A minibinder against the multiple antibiotic resistance protein MarA

The starting design is a 91-residue, four-helix minibinder that sits along a helix near the N-terminus of MarA from Bacillota. All structures and binding outcomes here are computed predictions, not measurements.

Target sequence: MILRGKDEALCNELLLSLADSYTQTNLYISCKKDSTIIRKAKDMIYCSLENVLRLDDICKELDMSKFQFIRLFKANTGISPYQYFLNCKLELAKQLIEKSKDIYSAVAECGFVDLTHLNKHFKSIYGITAFEYMPHLN

Starting design: HLSKEAAIIILRVIEFVLSVLDKQELTPSNIDSIAQQGVDVIFKEKGNPSKKQKKNFKSNLIELLTFLRTFSKKTAKKLLRSSAKDVKADQ

Folding the sequences together gives this model.
Amino acid sequence: MILRGKDEALCNELLLSLADSYTQTNLYISCKKDSTIIRKAKDMIYCSLENVLRLDDICKELDMSKFQFIRLFKANTGISPYQYFLNCKLELAKQLIEKSKDIYSAVAECGFVDLTHLNKHFKSIYGITAFEYMPHLN
Amino acid sequence: HLSKEAAIIILRVIEFVLSVLDKQELTPSNIDSIAQQGVDVIFKEKGNPSKKQKKNFKSNLIELLTFLRTFSKKTAKKLLRSSAKDVKADQ
Repeated sequence: MILRGKDEALCNELLLSLADSYTQTNLYISCKKDSTIIRKAKDMIYCSLENVLRLDDICKELDMSKFQFIRLFKANTGISPYQYFLNCKLELAKQLIEKSKDIYSAVAECGFVDLTHLNKHFKSIYGITAFEYMPHLN
Repeated sequence: HLSKEAAIIILRVIEFVLSVLDKQELTPSNIDSIAQQGVDVIFKEKGNPSKKQKKNFKSNLIELLTFLRTFSKKTAKKLLRSSAKDVKADQ
């Protein structure tokens, strides 16, 4: 199996959760940051929705380590960078389906592996699969 | 930045999982046992860990092992080594 940027992000997020559960120190540092850093991070994630999430590029631009970024992002948004990326992809897919009535185009354009992959995540967020959602559009 | 303790724990977990991958395949039937071994190894020198702390750690370790099982041994090791590099870069 070929490594993808989302796999590296998720691996680091899981390891961070292990460390937090061991130390029992929730190190959400409520440091003052201007909204510019988080807005820039969200913009970079949003611009990569048709591609693979690449924390390397984001972290280089923001001059921070991947672990520093994951913690900062979660502390300020409430969700991990991977979850934000996935939520954005699903919202884009939903909009494409509503507009085109073409689930297969949404799968391709949003970078999902296949329809099963889209439906699983779509159901997780919206409560029904994309396939179940489409008849209600008519 | 990660605290020194957090960084050490991440690296110890990576070392533990790498050693497991050197010896065996991850399967649905062995993940619980492997995760318990991880708890025992990682908490060996921690004074008075609570049952809840161990349970939460074990649950998170099961999640990591379940994720890693979706890859070949080679790919899983590459992910873990990449994470170890990221920890060191954070320090």

Binder helix 3 lays F57, L61, L64 and F67 along target L10, C11, L14 and L18. Helix 1 covers target L15 and A19, and helices 1 to 3 converge on target Y22. Helix 4 makes polar contacts with target N12, S65 and K66. Replacements are always in the binder, and each variant is built on and compared with the best design so far.

1. Does L2P/K46L give this binder better affinity for the target? No, predicted affinity is poorer, and both are dropped. In the binder's N-terminal loop, proline gives up the contact that L2 makes with target F67. Loop residue L46 still touches target Y22 and adds a backbone hydrogen bond, but binder I42 loses that ring. Lost hydrophobic packing may be the cost.

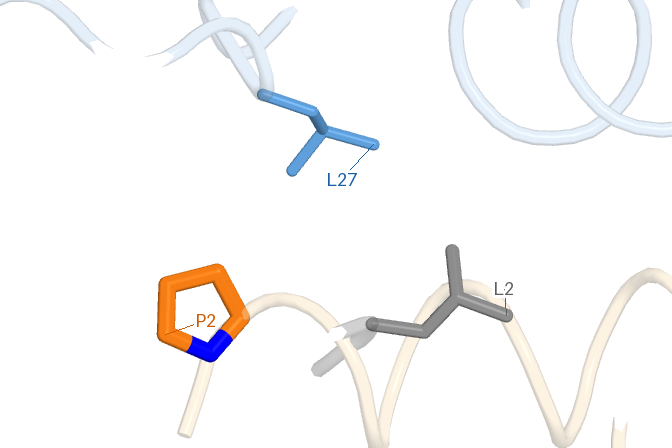
L2P near target L27, with the old binder laid onto the new pose; in close-ups the old side chain is gray, the new one orange and target residues blue. Here and below, any dashes link polar atoms that lie close in one sampled model; some don't hold up in repeat predictions, and the text doesn't count them.

2. Would S83Y be expected to raise or lower binding? Lower it, most likely, so serine stays. On helix 4, S83 hydrogen-bonds to target N12, whereas tyrosine only rests against target N12 and L15. Binder K78 and L79 also lose target L3, suggesting that the bulky ring shifts the helix.

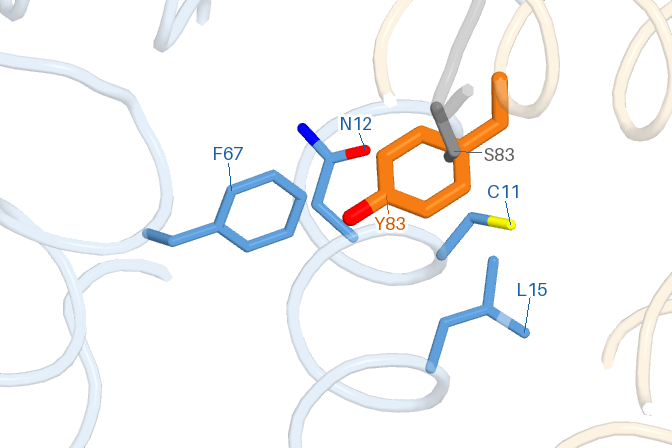
S83Y with target C11, N12, L15 and F67.

3. Could F67Y cost the binder some of its grip? No, the predicted grip tightens, making this the best design so far. The helix 3 ring keeps its contacts with target L10, C11 and L14, and the new hydroxyl bonds to the backbone of target D7. That added anchor plausibly outweighs packing lost near the target's N-terminus.

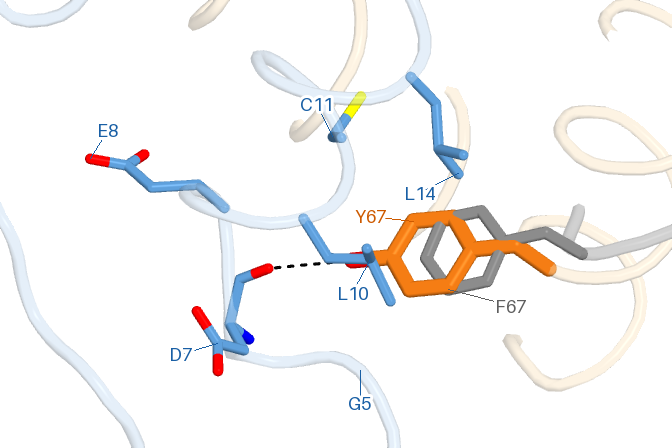
F67Y with target D7, L10, C11 and L14.

4. Can I order Y67F/K78W without worrying about losing binding? No, binding is predicted to drop, so the pair is set aside. On helix 4, tryptophan reaches target L3 and E8, where lysine has no steady partner. However, phenylalanine cannot bond to the target D7 backbone, and binder H1 and I10 lose target R71 and F67, respectively. These losses may exceed the gain.

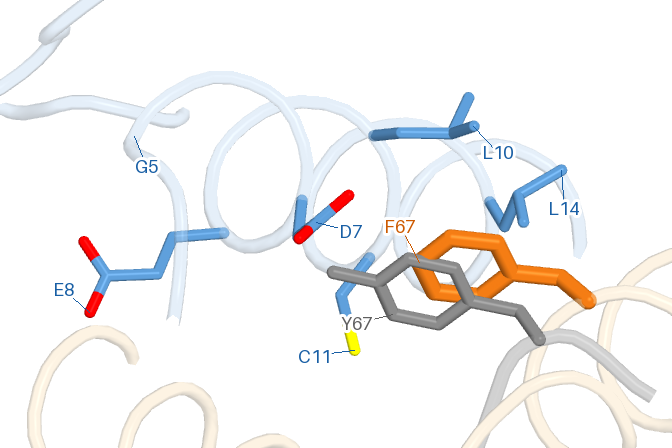
Y67F with target D7, L10, C11 and L14.

5. What is the expected effect of A6E on binding? Little or none, and it is not kept. Alanine on helix 1 only grazes the target, while glutamate lies against target A19 and forms a salt bridge with target R71. It also approaches the negative target D20, and binder H1 loses its bond to target R71, so the effects may cancel.

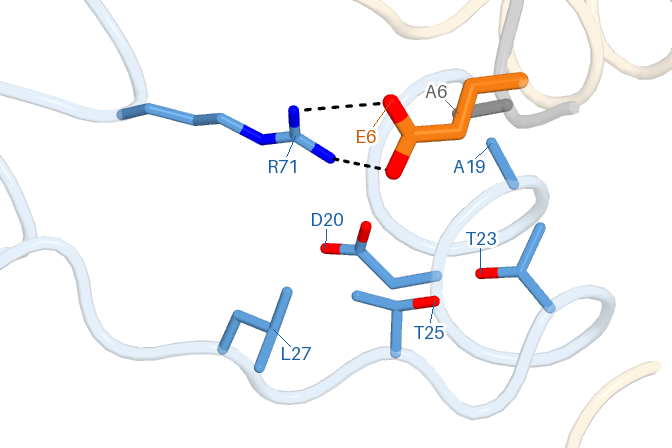
A6E with target A19, D20 and R71.

6. Is this binder improved by I10F/D86W? It appears not; predicted binding worsens sharply, and neither is kept. F10 on helix 1 holds target L15 and gains L16, but leaves A19 and F67. On helix 4, tryptophan replaces aspartate's hydrogen bond to target N12 and salt bridge to target K66 with plain packing. Binder D90 also loses its bond to target S65. Dismantling this polar cluster is a plausible cause, though F10 may contribute.

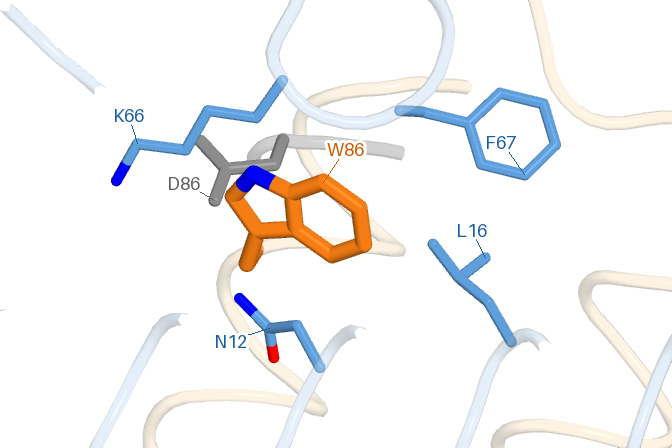
D86W with target N12, L16, K66 and F67.

7. Does H1F/N60L/Y67F/F71L give better affinity than the best design so far? No, predicted affinity is poorer, and the set is discarded. F1 preserves the backbone bond to target R71. On helix 3, leucine cannot reproduce the hydrogen bonds from N60 to target S21 and the S17 backbone, and position 67 loses its bond to target D7. Loop residue L71 leaves target G5 and scarcely reaches D7. The missing hydrogen bonds probably matter.

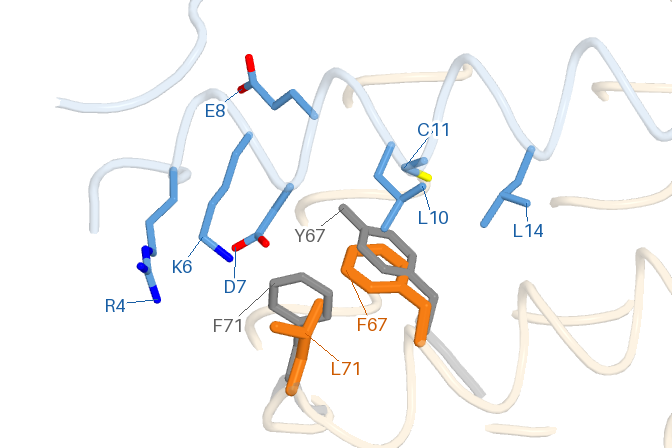
Y67F and F71L with target K6, D7, L10, C11 and L14.

8. Would A6E/I9V be expected to raise or lower binding? Neither; it would likely stay about the same, so the design is unchanged. E6 again sits between attraction to target R71 and repulsion from target D20. Further along helix 1, valine touches target Y22 as isoleucine does, so the extra carbon seems dispensable.

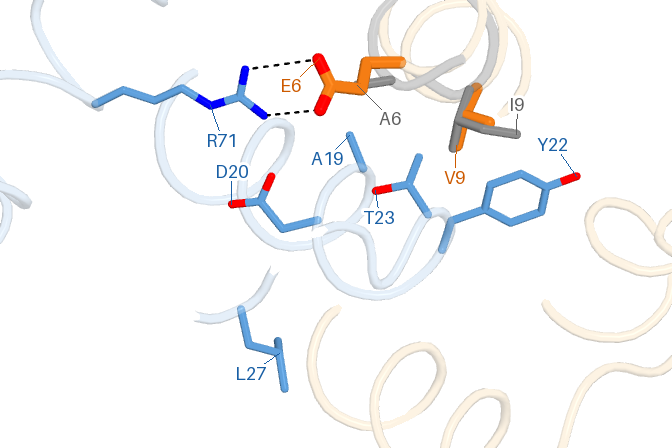
A6E and I9V with target A19, D20, Y22 and R71.

9. Could A6E/E15D/Y67F/K78W cost the binder some grip? No, the modelled grip tightens, and all four carry forward. Position 67 gives up its hydrogen bond but keeps its hydrophobic partners. W78 now lies against target K6 and E8, and E6 pairs with target R71, this time without binder H1 losing its bond. Position 15 on helix 1 has no steady target contact before or after. Since A6E alone is neutral and Y67F/K78W is unfavorable, the gain seems to depend on the combination.

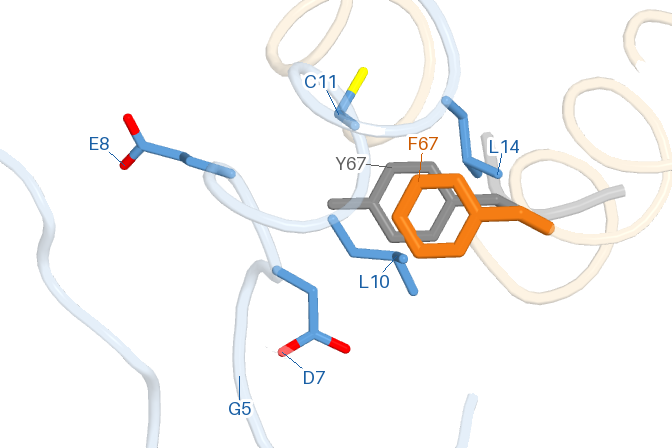
Y67F with target D7, L10, C11 and L14.

10. Can I order E6K/F43N/F67H/F71V without risking binding? No, predicted binding falls steeply, and all four are rejected. The variant has no reliable modelled placement, so its contacts cannot be read. It reverses the charge facing target R71 and replaces the phenylalanines resting on target Y22, L14 and M1 with smaller or more polar residues. Any of these could contribute.

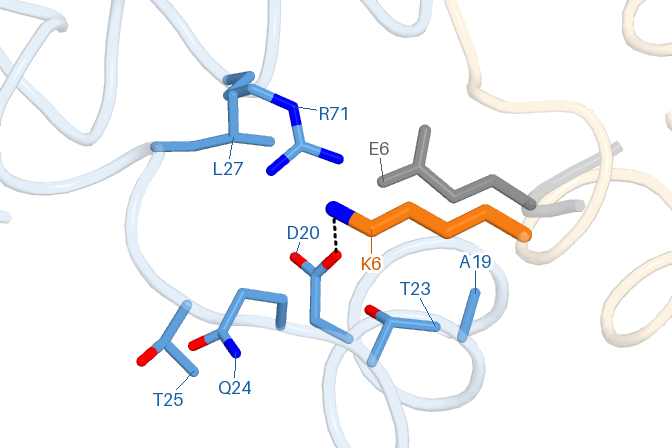
E6K with target A19, D20 and R71.

11. What should W78K do to binding? It is expected to diminish it, so tryptophan stays. Lysine touches target L3 but abandons target K6 and E8. This single reversal supports a role for W78 in the present design, perhaps because a broad ring covers the carbon stems of those charged side chains well.

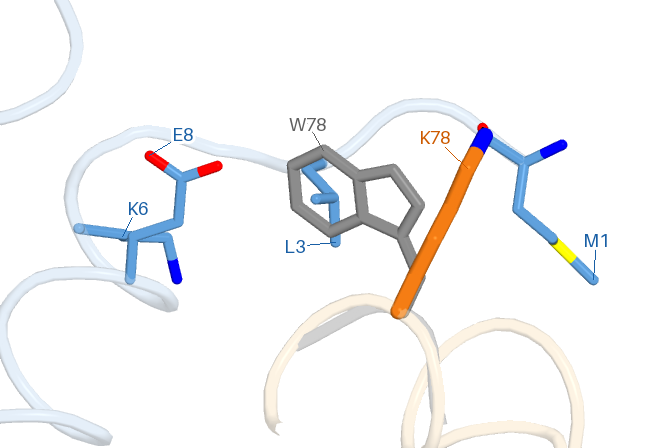
W78K with target L3, K6 and E8.

12. Is this binder improved by E63R? It appears not; predicted binding is far worse, and glutamate is retained. Both side chains lie against target L14 from helix 3, and the contacts do not explain so large a fall. The reversed charge or greater bulk may be responsible.

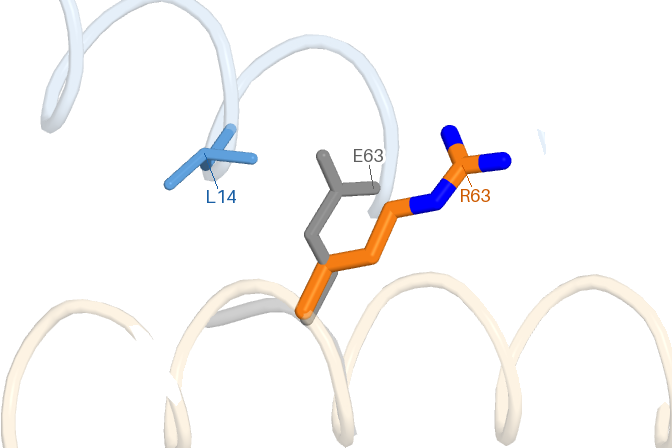
E63R with target L14.

13. Does Q53R/D86R give better affinity for the target? No, predicted affinity is much poorer, and both are dropped. R53 on helix 3 preserves glutamine's bond to the target Y22 backbone and its contact with target Q24. R86 loses the bond to target N12 and puts a positive charge beside target K66. Turning a salt bridge into repulsion is the likelier cause, although it is not tested alone.

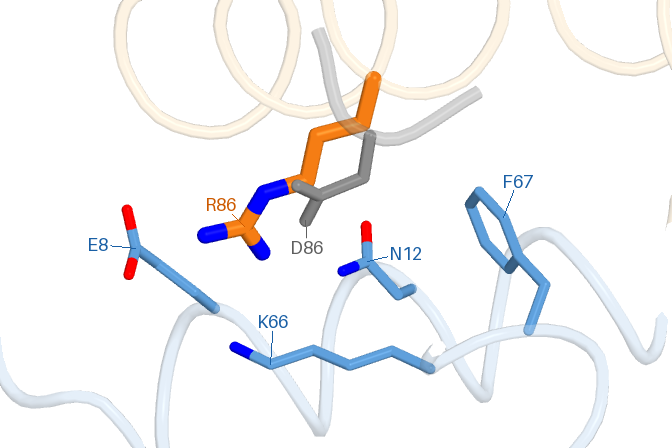
D86R with target N12, K66 and F67.

14. Would D32E/K46H/N60K/D86E be expected to raise or lower binding? Lower it greatly, most likely, so none is kept. Position 32 on helix 2 remains without a steady target contact, and H46 still touches target Y22. K60 loses asparagine's bonds to target S17 and S21. E86 keeps the salt bridge with target K66, but loses target N12 and approaches the negative target D56. Side-chain length may therefore matter as well as charge.

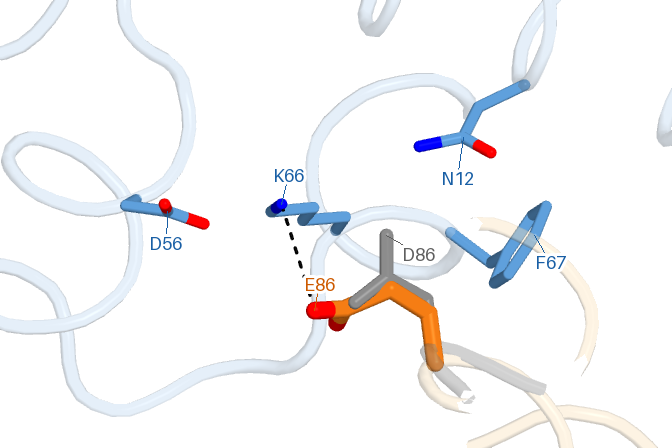
D86E with target N12, D56, K66 and F67.

15. Could I42V/F71Y cost the binder some of its grip? No, the predicted grip tightens, and this becomes the best design so far. Valine on helix 2 maintains the contact with target Y22. In the loop, tyrosine stays against target M1 and adds hydrogen bonds to the target G5 and D7 backbone and the D7 side chain. The hydroxyl is the more plausible source of the gain, though neither replacement is isolated.

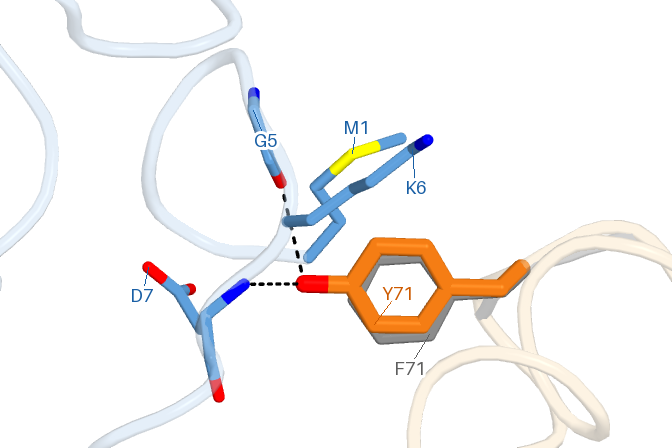
F71Y with target M1, G5, K6 and D7.

16. Can I order S82Y without worrying about losing binding? Yes, predicted binding holds about steady, though it is not carried forward. On helix 4, serine's hydrogen bond to target E8 gives way to ring packing there and a bond to target D56. Binder Y71 loses its bond to the target D7 side chain. The exchange seems roughly even.

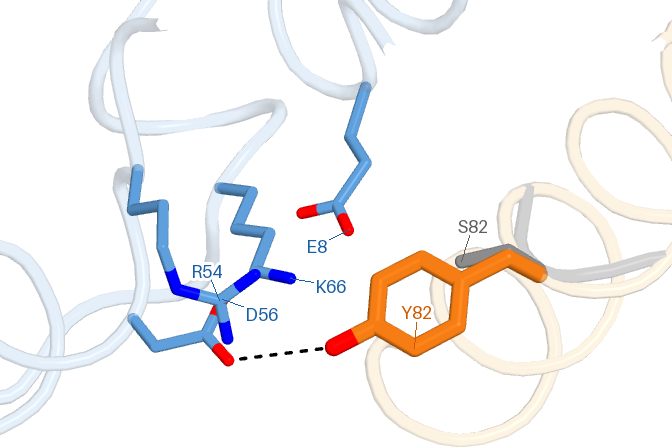
S82Y with target E8 and D56.

17. What is the expected effect of E5M/N60R/Y71D/L79M? It is expected to diminish binding, and the set is left behind. M5 on helix 1 keeps target Y22 but loses T23, while M79 on helix 4 trades target K6 for D7 and C11. R60 lacks asparagine's hydrogen bonds, D71 has no steady target contact, and binder T70 loses target M1. The missing anchors at 60 and 71 probably contribute.

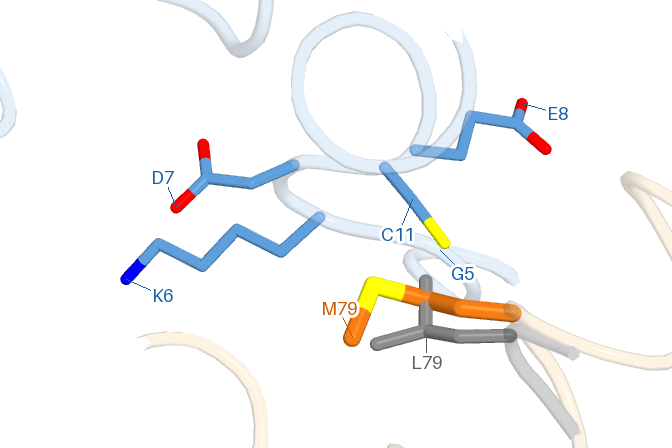
L79M with target K6, D7, E8 and C11.

18. Is this binder improved by I9N? It appears not; predicted binding hardly changes, so isoleucine stays. Asparagine still rests against target Y22, while binder E6 gains target T23 and binder Y71 loses its bond to the target D7 side chain. Position 9 apparently need not be hydrophobic.

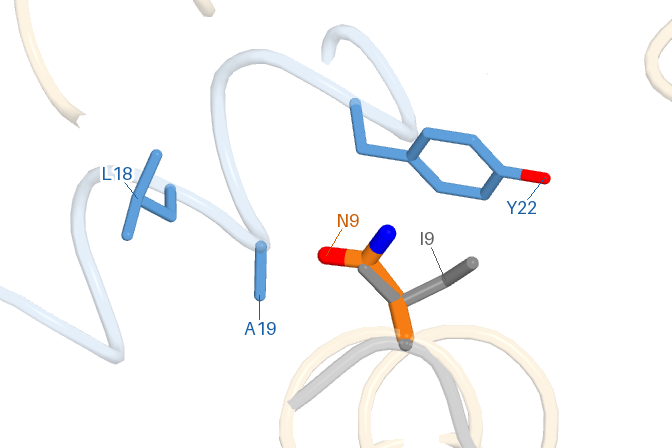
I9N with target L18, A19 and Y22.

The best design overall is variant 15, which differs from the start by A6E/E15D/I42V/F71Y/K78W. It is predicted to bind far better than the starting design, with a confidently modelled interface.

Final design: HLSKEEAIIILRVIDFVLSVLDKQELTPSNIDSIAQQGVDVVFKEKGNPSKKQKKNFKSNLIELLTFLRTYSKKTAKWLLRSSAKDVKADQ

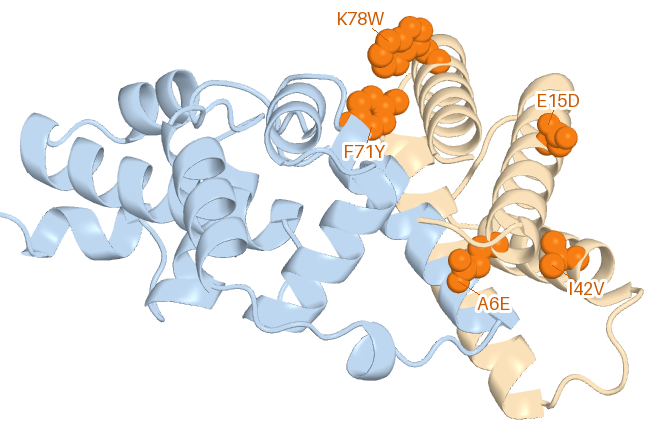
The final complex, with the target pale blue, the binder pale orange and side chains that differ from the start as orange spheres.

The predictions favor a hydrophobic core edged with well-fitted polar groups. Binder I10, I14, F43, F57, L61, L64 and an aromatic ring at 67 cover the target helix from L10 to Y22, although several of these are never varied. Toward the target's N-terminus, they favor tyrosine at binder 71 for hydrogen bonds to target G5 and D7, and tryptophan at 78 against target K6 and E8, in a design that also carries E6 and D15.

The favored designs keep short polar side chains at binder N60, facing target S17 and S21, and at S83 and D86, facing target N12, with D86 also pairing with target K66. Binder positions 9 and 82 tolerate the alternatives tried. The predictions argue against arginine at 63, tyrosine at 83 and stripping several interface rings together. Every variant that replaces N60 or D86 also fares worse, though always alongside other replacements.